# Editing an antibody against a DUF1844 protein

A phenylalanine stands out from one helix of the target, a DUF1844 domain-containing protein from unclassified Candidatus Omnitrophota, in a site that mixes leucines with polar and charged residues. The binder is an antibody Fv. Every structure and binding outcome here comes from prediction, not measurement.

Target sequence: MEEEKKDFVPPKPDFSFFVTTLSLQASIALGQIANPATNKTEEDIVQAKFLIDTLGMLAEKTKGNLNIDESKLLENLLFDLRSVYLSKSKLPLDKKEKND

Starting design: VH: DVKLVESGGGLVKPGGSLKLSCAASGFTFSSYNMSWVRQTPEKRLEWVAIIKKNGNGSYYSDSVKGRFTISRDNAKNTLYLQMSSLKSEDTAMYYCTRSPKIVIPIGYFDYWGQGTSVTVSS VL: DIQMTQSPASLSASVGETVTITCRASGNVFNLLAWYQQKQGKSPQLLVYNARSLADGVPSRFSGSGSGTQYSLKINSLQPEDFGSYYCQHGFGTTATFGGGTKLEIK

Here is the predicted structure of the unmutated complex.
């Protein structure tokens, strides 16, 4: 009866939506959000690093070409993702990847 | 126990201003993102704004952007909403809400206060 | 912005029945979809987050499902305390949107 409202207006693609999609993938790889395909929280730290580095590359490629909101979003996403990554990558590994 | 207590609501004329406050307790306030969500007289729920845990980012719904400012004082465990240029459409119950500790800007709202009422009427 | 349509707007059911509420989005919300219960005169309370995860203290008769643009909340073996209003909400991107709500009345 009072079922659906109406035809939806499709969302427009934009930069903020795009980088949030990548940060979602990074968040899944960091174990913050369950993987939608498996419904399980899993970690893939190598993939997380790749996705975070990809966002960093996008920040460089778009320098000077983002509006204030886009620039603040990307900066904040990178800061938060890098902080989570560092906390997880500091597990006592017998390793040597300390310069990065 | 998580507790969120809103205050500062009231009756105001169109074009006026109000500042809402939310006192938080029962959790480490500075570790959580915080939001305002409102419920209109028609019972629709509308997200208003979110502020990240250390104040380094704020996001607003289009309906309030430029008129409302969300802020927080982590030393006082208090969330604020400064409302300006109020319209009749801003009439609602305003809830303080807690968001999870995730990177995604919004997410969901796991704890809600009891609300403070704002009426914008000539 | 991603729009949300929730159905039905109202629903009557008897104690012991199973009911399903549906939420549709105008675009993929990547399972960042929550369900809330609001009893008369009270604030909303989180029931389900990330499409399928039950919030602490929520009875197992509640379940969420779905993906992409379509999600459902199912209540098995309806109890008298389950009457009230239910809302879905997506939280993907830099905005969040609630569905229009479903009022569940117990016969």
């Amino acid at each position: 009866m009072e079922e659906e409202k109406k035809d939806f207006v499709p969302p427009k693609p934009d930069f903020s939506f795009f980088v949030t999609t990548l940060s979602l993938q990074a968040s899944i790889a960091l174990g913050q959000i369950a993987n939608p395909a498996t419904n399980k929280t899993e970690e893939d730290i190598v993939q997380a690093k790749f996705l975070i580095d990809t966002l960093g590359m996008l920040a460089e490629k778009t320098k000077g070409n983002l509006n204030i909101d886009e620039s603040k979003l990307l900066e904040n996403l990178l800061f938060d993702l890098r902080s989570v990554y560092l906390s997880k990558s500091k597990l006592p590994l017998d390793k040597k990847e300390k310069n990065d | 126990d998580v507790k969120l207590v809103e205050s500062g609501g009231g009756l105001v004329k169109p074009g006026g201003s109000l500042k809402l406050s939310c006192a938080a307790s029962g959790f480490t306030f500075s570790s959580y993102n915080m939001s305002w969500v409102r419920q209109t007289p028609e019972k629709r729920l509308e997200w208003v704004a979110i502020i990240k845990k250390n104040g380094n980012g704020s996001y607003y719904s289009d309906s309030v952007k430029g008129r409302f400012t969300i802020s927080r004082d982590n030393a006082k465990n208090t969330l604020y909403l400064q409302m300006s240029s109020l319209k009749s459409e801003d009439t609602a119950m305003y809830y303080c809400t807690r968001s999870p500790k995730i990177v995604i800007p919004i997410g969901y709202f796991d704890y809600w206060g009891q609300g403070t009422s704002v009426t914008v009427s000539s | 912005d991603i729009q949300m349509t929730q159905s039905p707007a109202s629903l009557s059911a008897s104690v012991g029945e199973t009911v399903t509420i549906t939420c549709r989005a105008s675009g993929n919300v990547f399972n960042l979809l929550a369900w809330y219960q609001q009893k008369q005169g009270k604030s909303p309370q989180l029931l389900v987050y990330n499409a399928r995860s039950l919030a602490d203290g929520v009875p197992s008769r509640f379940s969420g499902s779905g993906s992409g643009t379509q999600y459902s909340l199912k209540i098995n073996s309806l109890q008298p305390e389950d009457f009230g209003s239910y809302y879905c909400q997506h939280g993907f991107g830099t905005t969040a949107t609630f569905g229009g709500g479903t009022k569940l009345e117990i016969k």

Binder residues carry HC (heavy chain) or LC (light chain), and unprefixed residues belong to the target. Numbering is sequential along each chain.

At the start, LC F92 lies across F17, T20, T21 and L24, while LC F30, LC L32 and HC I104 also meet L24. HC V103 rests against D80 and L81. Each round edits the current lead, the best design so far.

## 1. HC G57V + LC G93R + LC T94V

Is there any predicted binding penalty from these edits? Yes, and the starting design remains the current lead.

The glycines, in CDR-H2 and CDR-L3, graze N76 and T20 respectively, and LC T94 sits against L73. The edited antibody cannot be placed reliably. Larger side chains may crowd the glycine positions, but no contacts are available to confirm it.

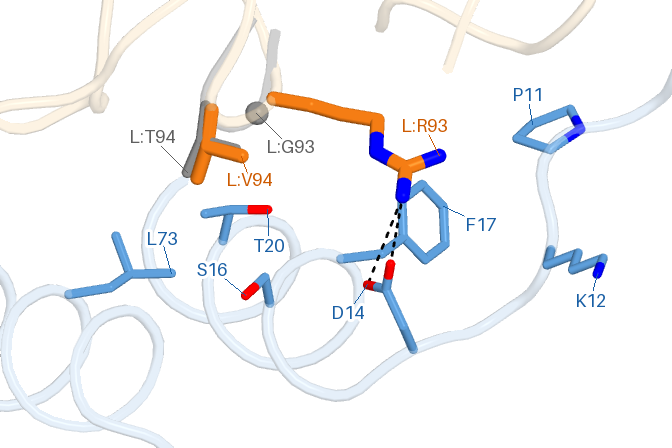
LC G93R + LC T94V near F17, T20 and L73, with old side chains gray, new ones orange and target residues blue. Throughout, dashed lines are the polar contacts of just the one model drawn; the discussion ignores those that don't recur across predictions.

## 2. HC G57S + LC G27N + LC N31F

Is this combination predicted to favor binding? Yes, and it becomes the current lead.

HC S57 gains a hydrogen bond to N76. In CDR-L1, LC N27 reaches P11 and F17, and LC F31 covers L24, I28, I33 and P36, where asparagine only brushed P36. Some LC framework contact with F8 and V9 is lost. An aromatic ring plausibly suits the nonpolar patch, though the edits share the credit.

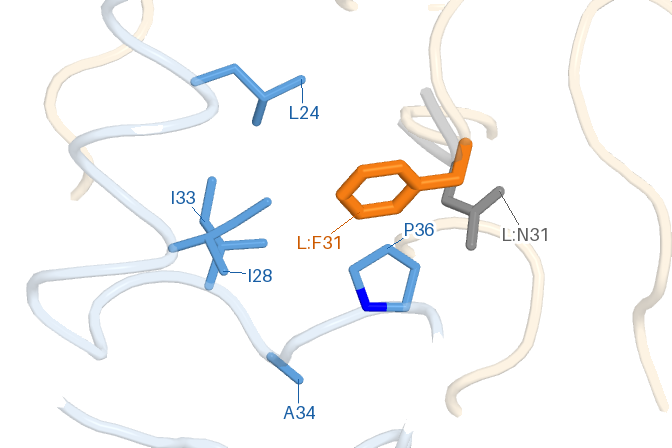
LC N31F beside L24, I28, I33 and P36.

## 3. LC N27G + LC L32Y + LC S53A

Should we expect binding to stay intact or change? It changes much for the worse in the prediction, and the edits are dropped.

In the current lead, LC N27 meets P11 and F17, LC L32 meets L24, and LC S53 skims N39. The variant has no dependable bound arrangement. Glycine removes a contacting side chain and tyrosine may be too bulky beside L24, but neither cause is isolated.

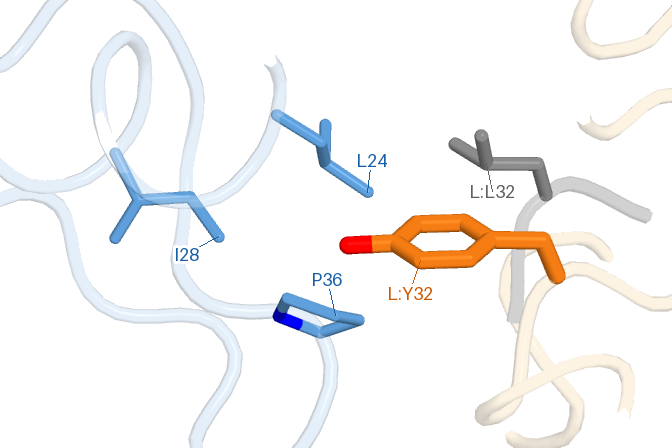
LC L32Y near L24, I28 and P36.

## 4. LC F31L

Does this edit cost any predicted binding? It does, so phenylalanine stays.

Leucine keeps the contact with P36 but loses L24, I28 and I33. Since this edit stands alone, it suggests that hydrophobicity is not enough here: the broad ring spans a surface that the smaller, branched side chain cannot.

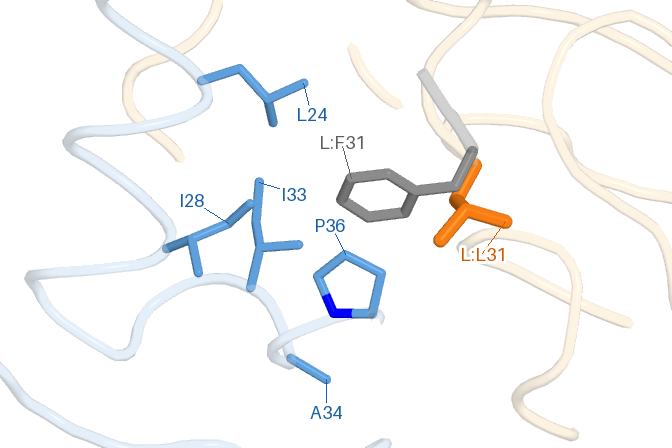
LC F31L beside L24, I28, I33 and P36.

## 5. HC I104S + LC N28V + LC F31L

Are these changes favorable for modelled binding? No, they are strongly unfavorable, and none is kept.

HC I104 in CDR-H3 and LC F31 both lean on L24 in the current lead, while LC N28 grazes F17. No reliable complex emerges after editing. LC F31L already carries a penalty alone, and a small polar serine beside L24 may compound it.

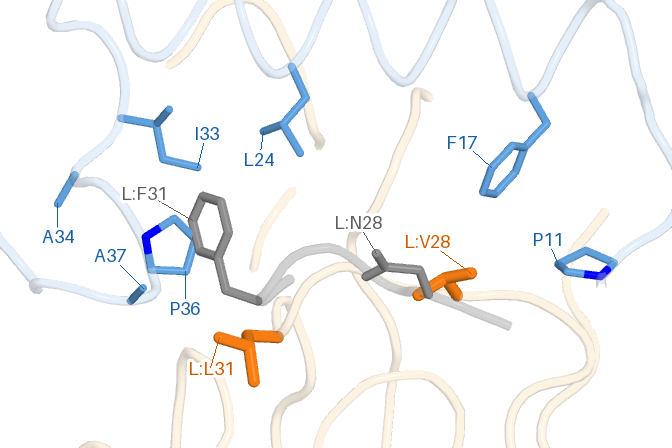
LC F31L + LC N28V near F17, L24, I33 and P36.

## 6. HC S57N + LC F30W + LC G93S

Does predicted binding hold steady or move? It holds about steady, and the current lead is unchanged.

HC N57 preserves the hydrogen bond to N76. LC W30 stays on L24 while trading F17 for T21, LC S93 only skims S16, F17 and T20, and HC I104 picks up T20. The polar and aromatic replacements appear to do much the same jobs as their predecessors.

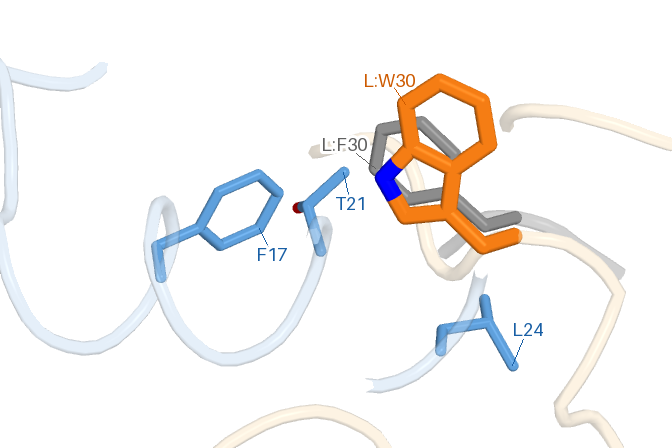
LC F30W beside F17, T21 and L24.

## 7. HC K52Y + LC F30Y + LC F92V

Any binding penalty from this set? None: the prediction is a gain, and this becomes the current lead.

HC Y52 settles against N76, where lysine had no steady contact. LC Y30 adds T21 to F17 and L24, while the smaller LC V92 retains only F17.

The antibody also shifts. HC K53 forms a salt bridge with D80, HC N56 gains a hydrogen bond to N76, and HC Y59 exchanges packing against L73 for a hydrogen bond to the D69 backbone. The benefit may come from this reseating as a whole.

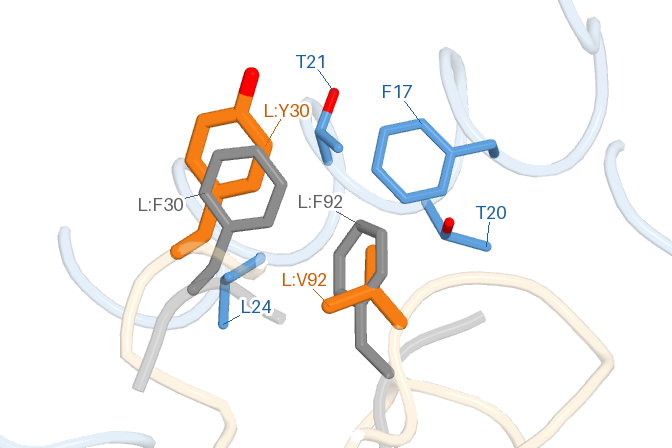
LC F92V + LC F30Y beside F17, T20, T21 and L24.

## 8. HC Y52L + HC Y59L + LC Y30L

Are these leucines predicted to help binding? No, they do far worse, so the tyrosines stay.

HC L52 still touches N76, but HC L59 loses the hydrogen bonds to the D69 and L73 backbones, and LC L30 lets go of F17. Hydrogen bonds from HC N56 and HC S57 to N76 also vanish. Leucine lacks tyrosine's reach and hydroxyl, which probably matters along this polar stretch.

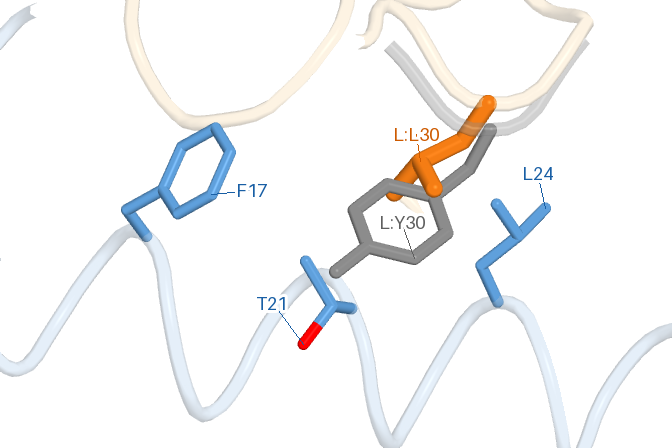
LC Y30L beside F17, T21 and L24.

## 9. HC S57G + LC N31 restored (LC F31N) + LC V92F

Should restoring these starting residues preserve binding or alter it? Predicted binding becomes far worse, and the current lead stands.

HC G57 gives up serine's hydrogen bond to N76. LC N31 only brushes P36, which the ring still contacts in the shifted complex. LC F92 regains T20, T21 and L24, so wider contact at one position does not guarantee a better design. The loss cannot be assigned to one edit.

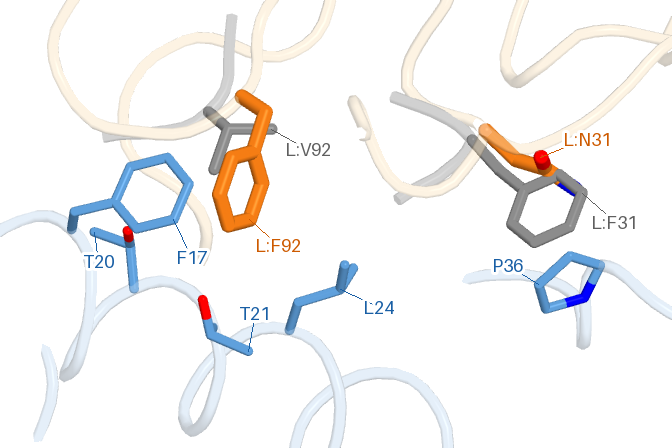
LC V92F + LC F31N near F17, T20, L24 and P36.

## 10. HC S57R + LC Y30F + LC V92L

Is there a modelled binding cost here? Yes, and the edits are set aside.

HC R57 trades the hydrogen bond to N76 for a salt bridge with D69, while HC Y59 loses its hold on D69 and L73. LC F30 keeps only T21 as LC L92 spreads over F17, T20, T21 and L24. The new contacts may displace more useful ones.

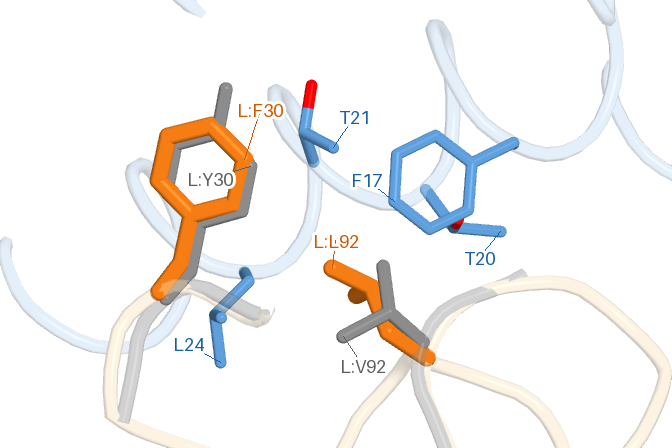
LC V92L + LC Y30F beside F17, T20, T21 and L24.

## 11. LC R52N

Is this edit favorable for binding? It is predicted to be neutral, and the current lead keeps arginine.

In CDR-L2, LC R52 hydrogen-bonds to the P36 backbone and lies against N39. Asparagine merely grazes both, so these contacts with the target loop seem dispensable.

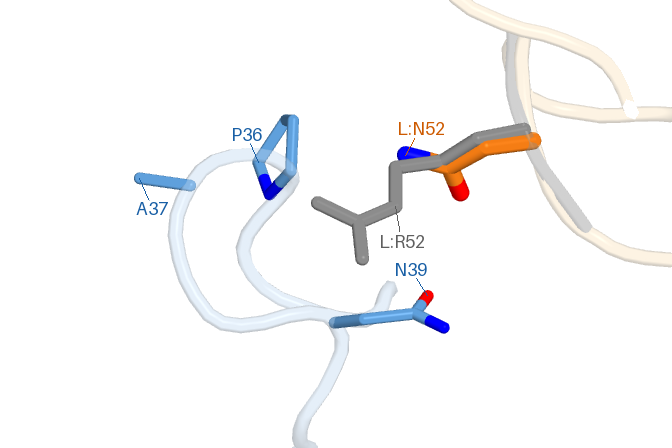
LC R52N near P36, A37 and N39.

## 12. HC Y59T + LC V92T + LC G93S

Should we expect binding to survive unchanged? No, it is predicted to fall sharply, and nothing carries forward.

HC T59 loses the bonds to the D69 and L73 backbones, and HC S57 loses its bond to N76. LC T92 keeps F17, while LC S93 hydrogen-bonds to T20 and touches L73. As in round 8, losing HC Y59 is a plausible cause, since threonine's hydroxyl has much less reach.

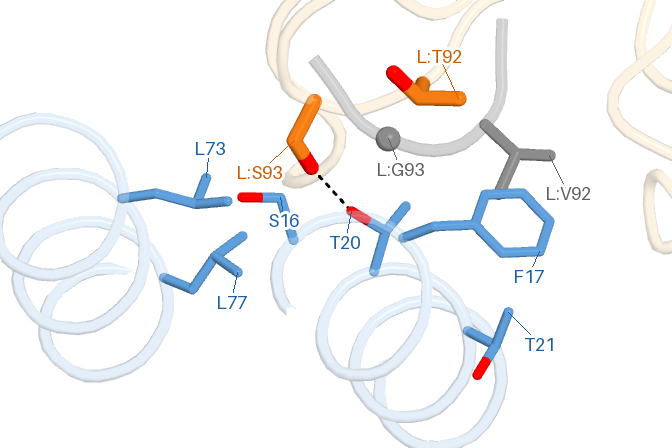
LC G93S + LC V92T near F17, T20 and L73.

## 13. HC N56T + LC N28I + LC G93Q

Do these edits bring a predicted binding penalty? Yes, a large one, so they are discarded.

In the current lead, HC N56 hydrogen-bonds to N76, the LC G93 backbone bonds to T20, and LC N28 skims F17. The variant's placement is too uncertain to read contacts from. Glutamine may crowd the glycine position, as suspected for arginine in round 1.

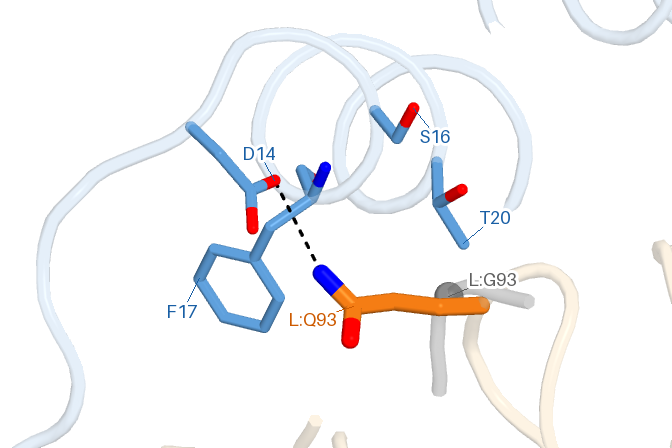
LC G93Q near D14, S16, F17 and T20.

## 14. HC Y52N

Does this swap favor computed binding? No, it is unfavorable, and tyrosine stays.

Asparagine makes only glancing contact with N76, and HC Y59 loses its hydrogen bonds to the D69 and L73 backbones. This lone edit suggests that the ring both covers N76 and helps seat the rest of CDR-H2.

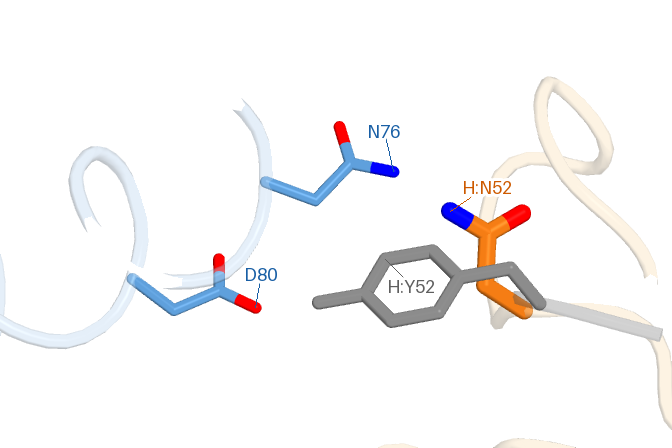
HC Y52N beside N76 and D80.

## 15. HC K53T + LC Y30W + LC G93E

Is binding expected to stay level or shift? The prediction is far worse, and the current lead remains.

Before editing, HC K53 pairs with D80, LC Y30 covers F17, T21 and L24, and the LC G93 backbone bonds to T20. Afterward there is no trustworthy complex to inspect. Tryptophan is tolerated in round 6, before the shift, so suspicion leans toward the lost positive charge or the bulky glutamate.

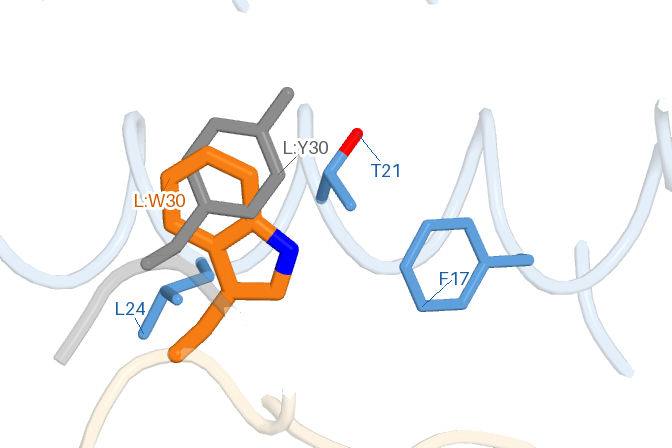
LC Y30W beside F17, T21 and L24.

## 16. HC Y52L + HC S58Y + LC R52Y

Any predicted loss of binding from this combination? Yes, so it is left behind.

HC L52 still meets N76, but the hydrogen bonds from HC N56 to N76 and HC Y59 to L73 disappear. HC Y58 finds no steady partner where serine grazed D69, and LC Y52 rests on P36 without arginine's hydrogen bond. The loosening of CDR-H2 echoes round 14, though the cause is not isolated here.

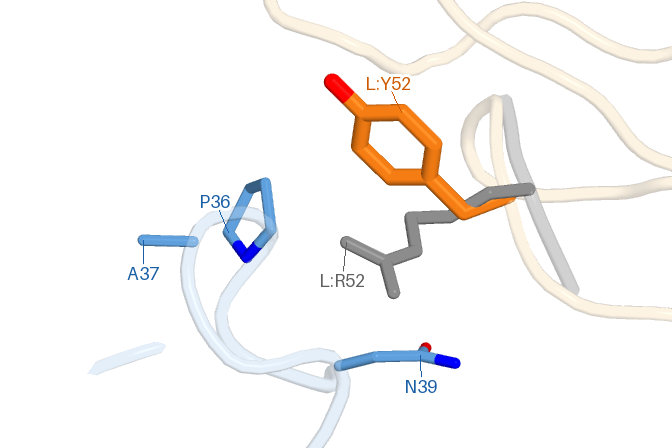
LC R52Y near P36, A37 and N39.

## 17. HC V103L

Is this a favorable change for predicted binding? Yes, and it becomes the current lead.

Valine touches L77, D80 and L81. Leucine leaves L77, keeps the others, reaches S27, Q32 and V84, and bonds to S23 through its backbone. HC I102 gains a backbone hydrogen bond to S27, although LC G93 loses its bond to T20. The longer side chain seems to bridge the target's helices better.

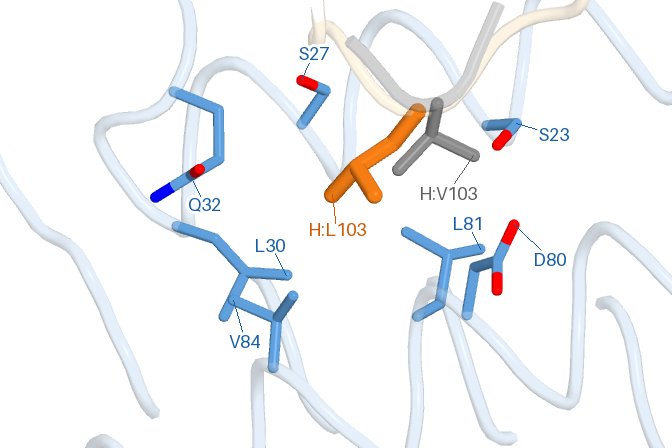
HC V103L among S23, S27, Q32, D80, L81 and V84.

## 18. HC S57G + HC I106V + LC L32M

Should these edits leave binding intact or change it? They change predicted binding for the better, and all are kept.

Flexible LC M32 lies against L24, which leucine by now only brushes. HC G57 drops its hydrogen bond to N76, but HC N54 supplies one, and HC N56 now bonds to N76 through its backbone and touches K72. Neither HC I106 nor HC V106 contacts the target steadily. Better packing or the rearranged loop could explain the gain.

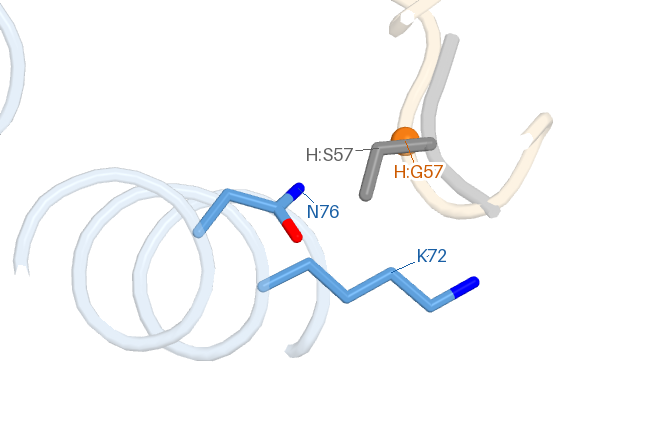
HC S57G beside K72 and N76.

## What this target wants from a binder

The round 18 design is the overall best, predicted to be far better than the start and to have a confidently modelled interface. It carries HC K52Y + HC V103L + HC I106V + LC G27N + LC F30Y + LC N31F + LC L32M + LC F92V.

Final design: VH: DVKLVESGGGLVKPGGSLKLSCAASGFTFSSYNMSWVRQTPEKRLEWVAIIYKNGNGSYYSDSVKGRFTISRDNAKNTLYLQMSSLKSEDTAMYYCTRSPKILIPVGYFDYWGQGTSVTVSS VL: DIQMTQSPASLSASVGETVTITCRASNNVYFMLAWYQQKQGKSPQLLVYNARSLADGVPSRFSGSGSGTQYSLKINSLQPEDFGSYYCQHGVGTTATFGGGTKLEIK

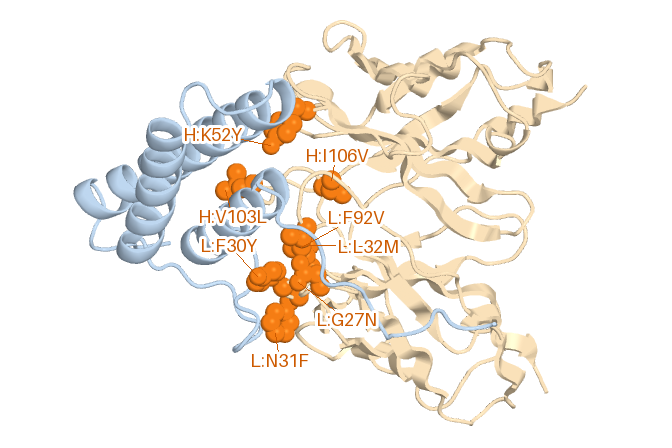
The final complex, with the target pale blue, the binder pale orange and side chains that differ from the start as orange spheres.

Single edits give the clearest guidance. The predictions favor leucine over valine at HC 103, between S27 and L81; tyrosine over asparagine at HC 52, against N76; and phenylalanine over leucine at LC 31, beside P36. The contacts of LC R52 appear optional.

Combined edits suggest the rest. Around F17, T21 and L24, the predictions favor aromatic or nonpolar side chains: LC Y30, LC M32, HC I104 and a compact LC V92. From D69 to D80 they favor polar partners, with HC Y59 reaching the backbone, HC K53 pairing with D80, and CDR-H2 hydrogen-bonding to N76, though not necessarily from HC 57.

The predictions argue against shrinking the rings at HC 52, HC 59 and LC 31, and against long side chains at LC 93, where glycine is retained and serine can be tolerated. The cautions for HC 59 and LC 93 rest only on combined edits.